# Variants of a minibinder against hydrogenase maturation protease

The target was a hydrogenase maturation protease from Acidobacteriota.

Target sequence: MVLVSGIGYSNLRDMSFGRVLLSTLEQMDWPEHVHVEDLNYGPIMIYQSLEASAVKYDRAVFVSAAKRGREPGTLHIYRWHGELPRDSEIQARIEEAITGVIDLDNLLIVCKHFGVLPEDVTIVEVEPQSEEWGSEFSPDVAARVDEAIQAVRQRALDQ

Starting binder sequence: NKIMKYFREFLDLKRELVKVFIKAARNGASPEKLLEIIEEYEEELDEILEKLEEEAGDDPEAQERIQQLKNRKANMITVLKQIVEALQ

The two are predicted to dock like this:
Amino acid sequence: MVLVSGIGYSNLRDMSFGRVLLSTLEQMDWPEHVHVEDLNYGPIMIYQSLEASAVKYDRAVFVSAAKRGREPGTLHIYRWHGELPRDSEIQARIEEAITGVIDLDNLLIVCKHFGVLPEDVTIVEVEPQSEEWGSEFSPDVAARVDEAIQAVRQRALDQ
Amino acid sequence: NKIMKYFREFLDLKRELVKVFIKAARNGASPEKLLEIIEEYEEELDEILEKLEEEAGDDPEAQERIQQLKNRKANMITVLKQIVEALQ
């Protein structure tokens, strides 16, 4: 079973990359073992839902935007190998997650901490040029949409 | 600008609520006190949402983002109330 989601707020230009692509991913044809889900409800409620579910995922593919100091407008695809941080940072992440703020890093840490995150996690991530109130991507980010969708599809369908 | 200022204020106030709530719970505050804290902060959060509504006007994309904020606030309130129930 493969879990696919796009993480982000609506209407924050490039920072909405994951949320906008989620809508496209939801409209695509997927085999029964690939589930496209809206995981923008906040990490606490998400981990509770994953824990209670009869469906257990062995792979996850997330698309999002994040400021990591890379060249703006570039797309990055990588395996997430995050180790759990110190207990004090985990607690800070849980407190932030209770607020319901949408943040992929918090989602990953909280779900790993509570033992519901698959070991096979792939991130498809754009470096944003803009974070403003509005819908349109910057041109460089808009140019990455098709590549990001295909990367998500390829990783989700990979044997 | 003004919309982004109110958006940041809303997020900061949610963080403050969670910090105040957790500290009070750790110090043995009653369930009634914990619910009072939630209620007081929810009133302030709703005031900020009203300001966001005024700035957004009739823009459907802005209204969608405001609905996201409302839903996330409701989810936070649900989680905090679950914690209160667990302490009883």

Every structure and every shift in binding described here was predicted by computer, not measured.

## Glutamate 64 to phenylalanine and valine 79 to glutamate

With binder glutamate 64 changed to phenylalanine and valine 79 to glutamate, the first mutant was expected to bind less tightly than the starting design.

Glu64 had hydrogen-bonded to the target's Ser10, and Val79 had rested against its Ile44 and Ile98. The mutant could not be placed reliably on the target. A charge beside those isoleucines was a plausible cost, but so was the missing hydrogen bond. The starting design remained the parent sequence, the best so far and the basis for the next mutant.

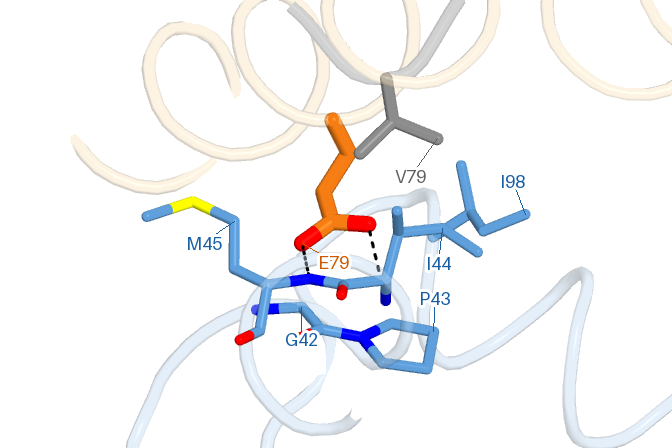
Valine 79 to glutamate, with the old side chain gray, the new one orange, and target residues including Ile44, Met45 and Ile98 blue. Dashes in these pictures mark polar contacts in a single prediction; the text follows the consensus of the predictions, so the two can differ.

## Lysine 14 to tyrosine

Changing lysine 14 to tyrosine was likely very detrimental to binding, relative to the parent sequence.

From the binder's first helix, Lys14 had lain against target Thr99 and hydrogen-bonded to its backbone. No trustworthy complex emerged with tyrosine, so it was dropped. Perhaps a rigid ring could not fit where the slender, flexible lysine had reached.

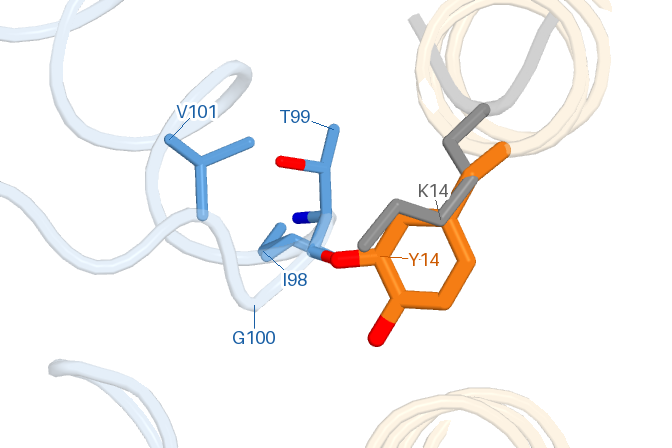
Lysine 14 to tyrosine, beside target Ile98, Thr99, Gly100 and Val101.

## Isoleucine 22 to asparagine and glutamine 82 to asparagine

After isoleucine 22 and glutamine 82 were both changed to asparagine, predicted affinity stood far below that of the parent sequence.

Ile22 had touched target Glu95, while Gln82 had hydrogen-bonded to target Gln48. The shorter amide at 82 may have fallen out of reach, but the mutant's placement was uncertain and either change could have been responsible. Neither was kept.

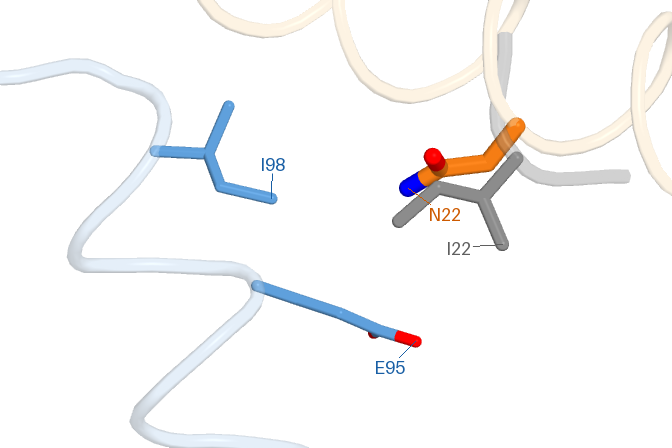
Isoleucine 22 to asparagine, near target Glu95 and Ile98.

## Isoleucine 22 to lysine

With isoleucine 22 changed to lysine, the binder was expected to bind about as tightly as before.

Lysine still lay against target Glu95 and added a salt bridge to it. Elsewhere, binder Arg15, Arg65 and Gln68 lost some contact with the target. Those losses may have offset the gain, and exposed salt bridges often earn little because water competes for both charges. Ile22 stayed.

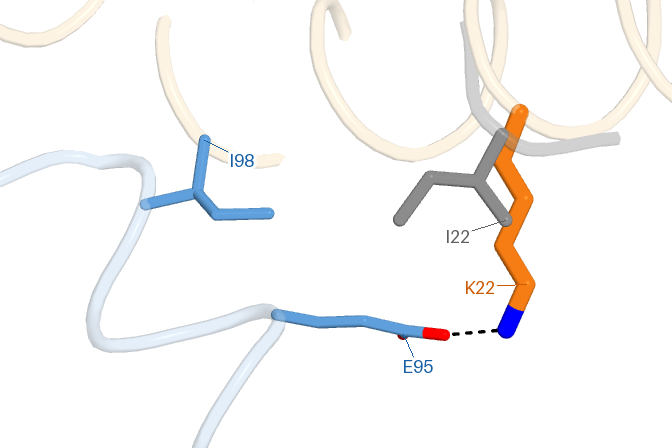
Isoleucine 22 to lysine, near target Glu95 and Ile98.

## Leucine 69 to valine

Changing leucine 69 to valine was likely highly beneficial for binding, and this mutant became the parent sequence.

Now, the local contacts did not explain that. Leu69, in the third helix, had only grazed target Tyr9, and valine made no consistent contact at all. Binder Leu11 gained contact with target Val101, while binder Phe7, Arg15 and Arg65 each gave up some contact. Possibly the smaller side chain let the helices settle differently against the target.

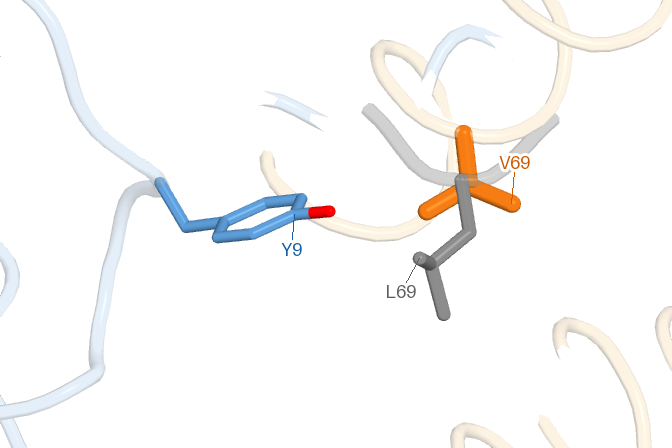
Leucine 69 to valine, with target Tyr9.

## Glutamate 64 to arginine and arginine 72 to lysine

After glutamate 64 was changed to arginine and arginine 72 to lysine, modelled affinity fell far below that of the parent sequence.

Position 64 only skimmed the target either way. Arg72, though, had nestled among the target's Tyr9, Tyr41, Gly100 and Ile102. Lysine kept the hydrogen bond to the backbone of target Asn40 but lost both tyrosines, perhaps because it lacks arginine's flat end. Binder Arg65 also lost its bond to the backbone of target Ser10. The blame could not be divided, and both changes were discarded.

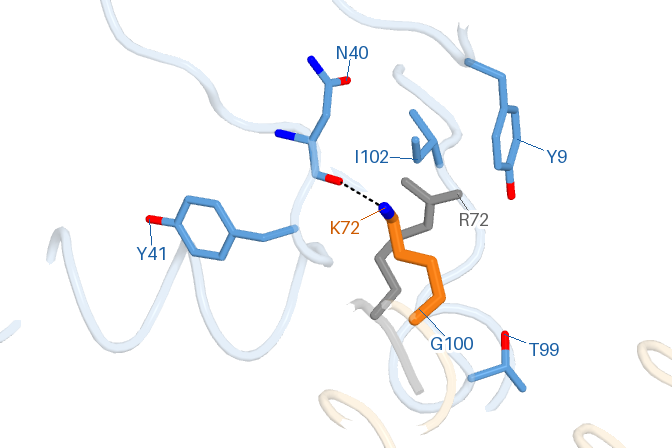
Arginine 72 to lysine, among target Tyr9, Asn40, Tyr41, Gly100 and Ile102.

## Arginine 72 to tryptophan

With arginine 72 changed to tryptophan, the binder was expected to hold on roughly as tightly as the parent sequence.

Tryptophan retained contact with target Tyr9, Tyr41 and Ile102, along with the bond to the Asn40 backbone, although binder Ile3 and Ala62 slipped off target Trp133. This suggested that a flat hydrogen-bond donor could serve here without a positive charge. The change was not carried forward.

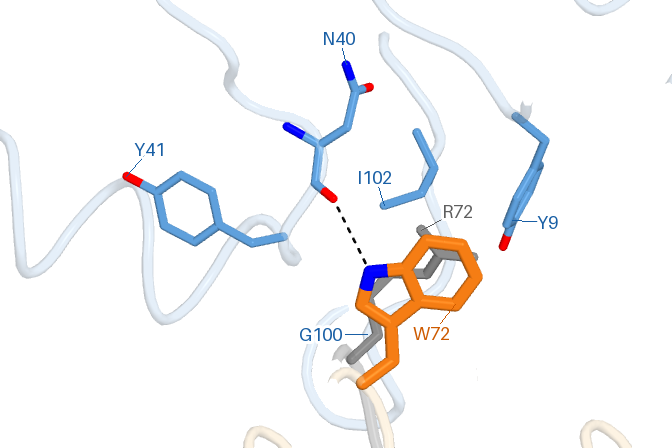
Arginine 72 to tryptophan, among target Tyr9, Asn40, Tyr41 and Ile102.

## Glutamine 68 to leucine and asparagine 75 to phenylalanine

Changing glutamine 68 to leucine together with asparagine 75 to phenylalanine was likely very harmful to binding.

Gln68 had hydrogen-bonded to target Ser10, and Asn75 to the backbone of target Tyr41. Leucine now touched the target's Tyr9 and phenylalanine its Met45, but neither side chain could make those bonds. Hydrophobic contact seemed a poor substitute in at least one of these places, and the parent sequence stood.

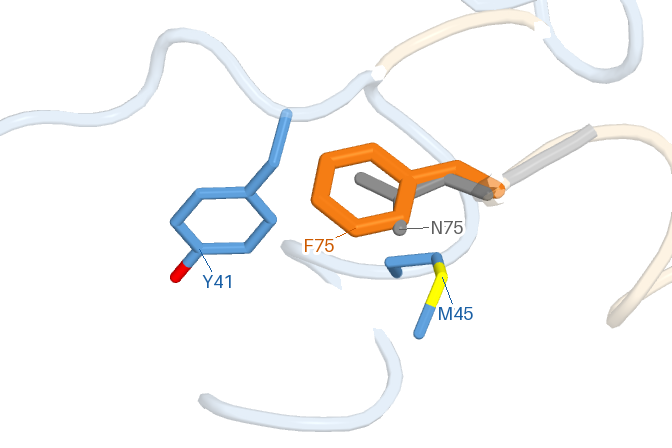
Asparagine 75 to phenylalanine, beside target Tyr41 and Met45.

## Glutamate 40 to lysine and valine 79 to threonine

After binder glutamate 40 was changed to lysine and valine 79 to threonine, computed affinity lay far below that of the parent sequence.

Position 40, on the second helix, had no lasting target contact in either form. At 79, threonine kept target Ile98 but lost Ile44. Putting a hydroxyl in place of a methyl on that hydrophobic patch was the likelier culprit, though the charge reversal could not be excluded. Both were left behind.

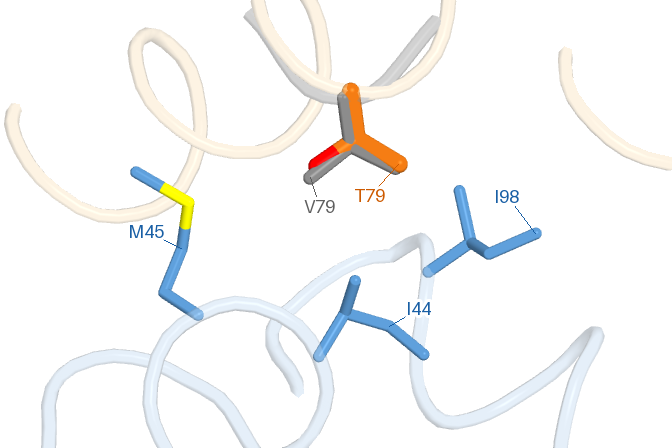
Valine 79 to threonine, near target Ile44, Met45 and Ile98.

## Glutamate 61 to alanine

With glutamate 61 changed to alanine, the binder was expected to bind more tightly, and this became the parent sequence.

Early in the third helix, Glu61 had hydrogen-bonded to target Ser135. Alanine gave that up and sat against target Asn11 instead. So why would losing a hydrogen bond help? One possibility was that it had never repaid the cost of drawing a carboxylate partly out of water.

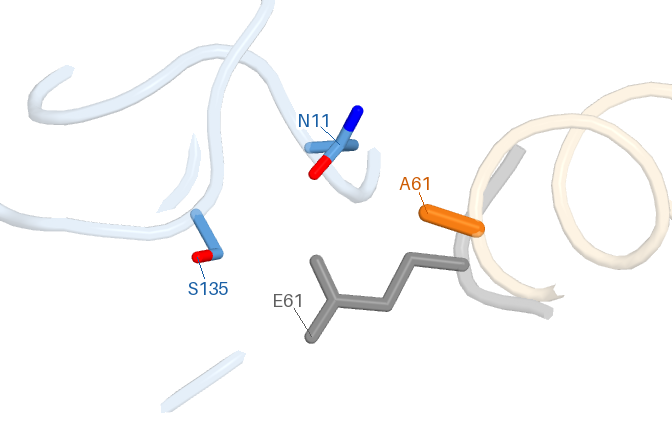
Glutamate 61 to alanine, with target Asn11 and Ser135.

## Lysine 5 to glutamate

Changing lysine 5 to glutamate was likely neutral for binding, relative to the parent sequence.

Neither side chain at this first-helix position engaged the target consistently, which probably explained why the charge reversal mattered so little. Lys5 stayed.

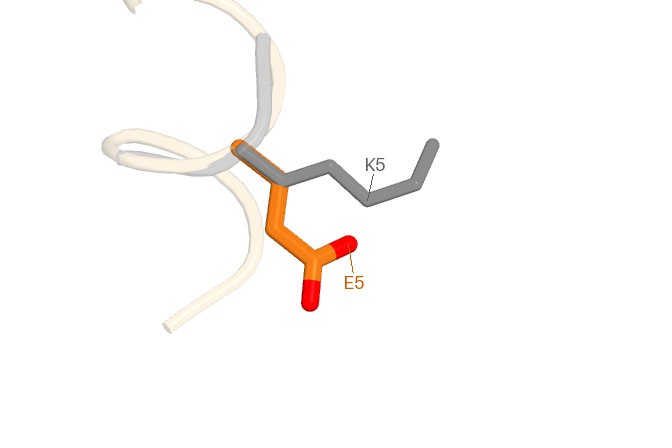
Lysine 5 to glutamate, with no target residue near enough to draw.

## Arginine 72 to glutamine

After arginine 72 was changed to glutamine, predicted affinity stood about level with that of the parent sequence.

Glutamine gave up the target's Tyr41 and Ile102 but hydrogen-bonded to its Tyr9 and the backbone of Gly100. Binder Glu64 picked up target Ser10 and Arg19, while binder Leu11 and Arg65 lost interactions. The trades apparently balanced, and the parent sequence was retained.

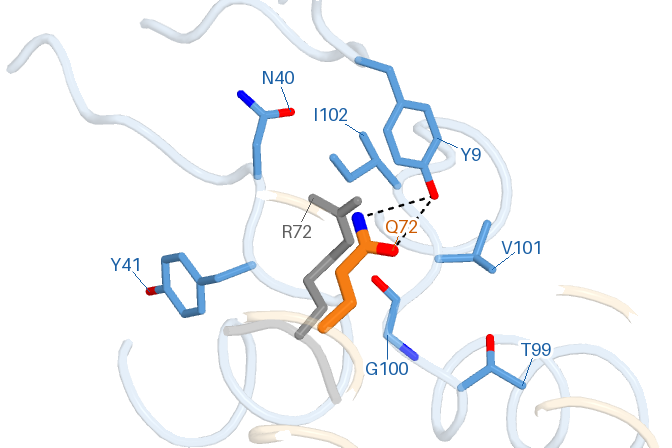
Arginine 72 to glutamine, among target Tyr9, Tyr41, Gly100 and Ile102.

## Isoleucine 22 to lysine, alongside Ala61 and Val69

With isoleucine 22 changed to lysine in this newer parent sequence, the binder was again expected to bind about as tightly.

The salt bridge to target Glu95 reappeared, this time without losses elsewhere. That strengthened the inference that it offered little over isoleucine's simple contact, and Ile22 was kept.

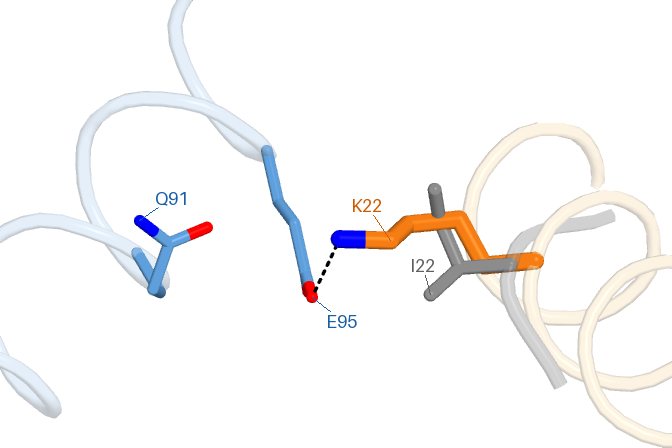
Isoleucine 22 to lysine, near target Gln91 and Glu95.

## Isoleucine 3 to phenylalanine and alanine 61 to glutamate

Changing isoleucine 3 to phenylalanine and alanine 61 back to glutamate was likely strongly detrimental to binding.

Phenylalanine met target Trp133, as isoleucine had. Glutamate, however, only brushed target Asn11, Trp133 and Ser135. Binder Ala62 lost target Trp133, and binder Arg72 lost target Tyr41 and Gly100. The earlier result at 61 implicated glutamate, although the bulkier Phe3 may have added to the damage. The mutant was set aside.

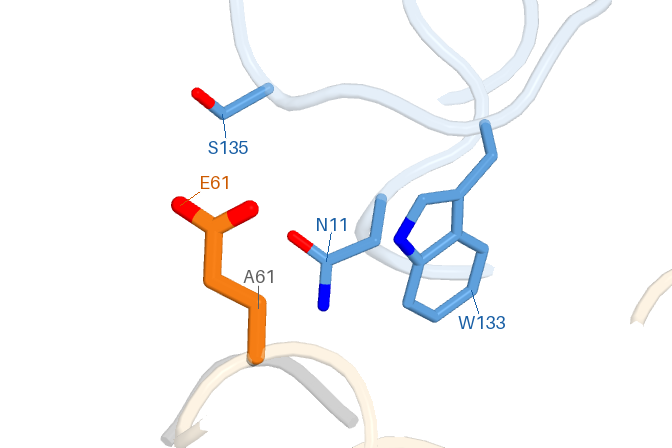
Alanine 61 to glutamate, near target Asn11, Trp133 and Ser135.

## Asparagine 1 to alanine and phenylalanine 7 to tyrosine

After asparagine 1 was changed to alanine and phenylalanine 7 to tyrosine, modelled affinity dropped far below that of the parent sequence.

Asn1 had made only glancing contact with target Trp133, and alanine made none that lasted. Phe7 had leaned on that tryptophan, whereas tyrosine merely grazed target Tyr9. The added hydroxyl may have been hard to accommodate, but it was never tested alone. Neither change was adopted.

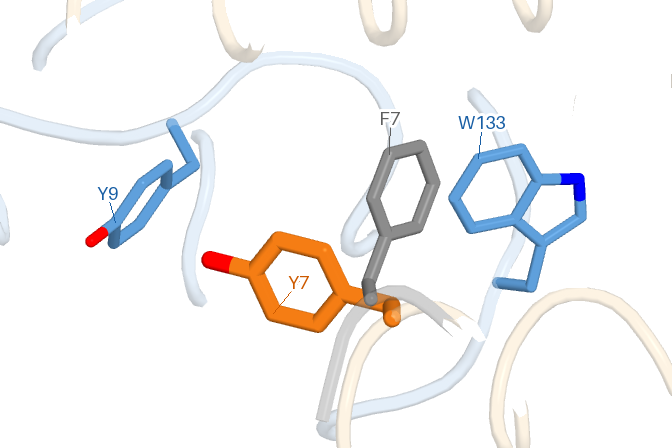
Phenylalanine 7 to tyrosine, with target Tyr9 and Trp133.

## Asparagine 75 to glutamine

With asparagine 75 changed to glutamine, the binder was expected to bind much less tightly.

Glutamine still touched target Met45, but its hydrogen bond moved along the target backbone from Tyr41 to Gly42. Binder Ile3, Leu11 and Arg65 lost interactions, though Glu64 gained a bond to target Asn11. One extra methylene seemed enough to unsettle the wider interface, and Asn75 stayed.

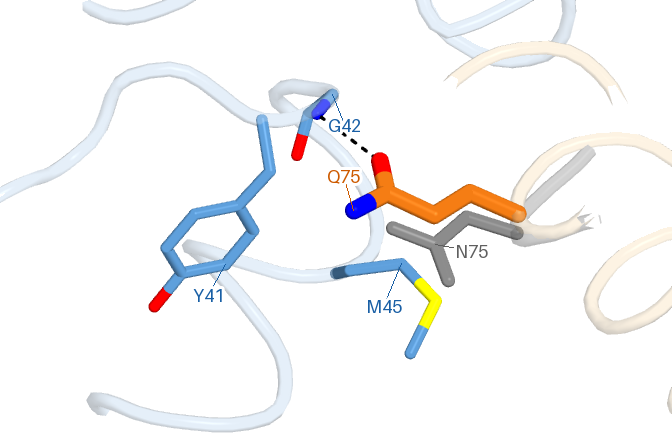
Asparagine 75 to glutamine, beside target Tyr41, Gly42 and Met45.

## Arginine 65 to phenylalanine and arginine 72 to glutamine

Changing arginine 65 to phenylalanine and arginine 72 to glutamine was likely beneficial for binding, and both were kept.

Arg65 had touched the target's Tyr9 and Trp133 and bonded to its Ser10 backbone. Phenylalanine lost that bond but spread across target Tyr9, Ser10, Leu12 and Trp133. Gln72 hydrogen-bonded to the target's Tyr9 and Asn40 backbone. Because glutamine alone had been neutral in the same parent sequence, the gain pointed to the ring filling a largely hydrophobic site, possibly with glutamine's help.

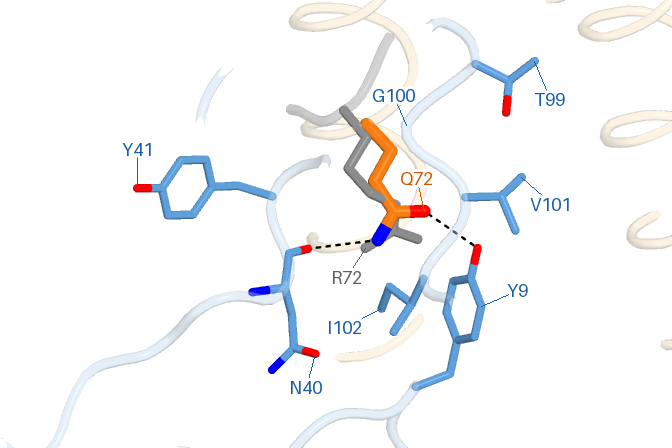
Arginine 72 to glutamine, among target Tyr9, Asn40, Gly100 and Ile102.

## Alanine 61, phenylalanine 65, valine 69 and glutamine 72 together

That last mutant ranked best overall, with a confidently modelled interface and predicted binding far better than the starting design's.

Final binder sequence: NKIMKYFREFLDLKRELVKVFIKAARNGASPEKLLEIIEEYEEELDEILEKLEEEAGDDPAAQEFIQQVKNQKANMITVLKQIVEALQ

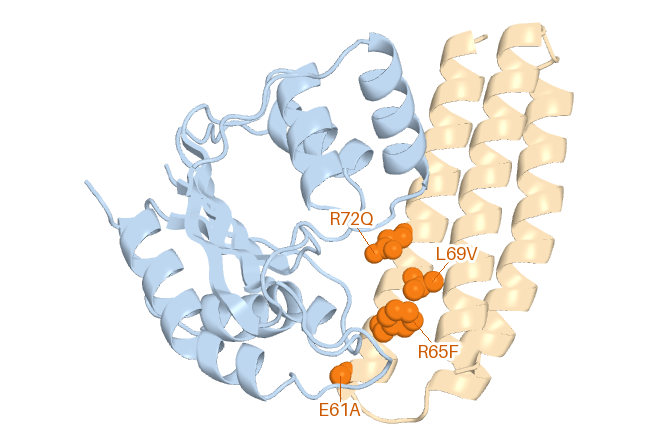
The whole final complex, with the target pale blue, the binder pale orange and side chains that differ from the start as orange spheres.

So what did this target want? In the predictions, the binder's first and third helices carried the interface. Around target Tyr9, Leu12 and Trp133, the favored design had hydrophobic Ile3, Met4, Phe7 and Phe65, while its Met76, Val79 and Leu80 covered the patch around target Ile44 and Ile98. The predictions also favored hydrogen-bonding side chains of suitable reach: Lys14 for the backbone of target Thr99, Asn75 for that of Tyr41 and, less certainly, Gln68 and Gln82 for target Ser10 and Gln48.

Smaller residues were preferred at binder positions 61 and 69, alanine and valine respectively, and position 72 accepted arginine, tryptophan or glutamine, all donors with a flat group. A salt bridge from position 22 brought no predicted benefit. The predictions argued against tyrosine at 14, glutamate at 61 and a longer amide at 75. On the weaker evidence of paired changes, they also discouraged tyrosine at 7, lysine at 72, hydrophobic replacements at 68 and 75, and polar side chains at 79.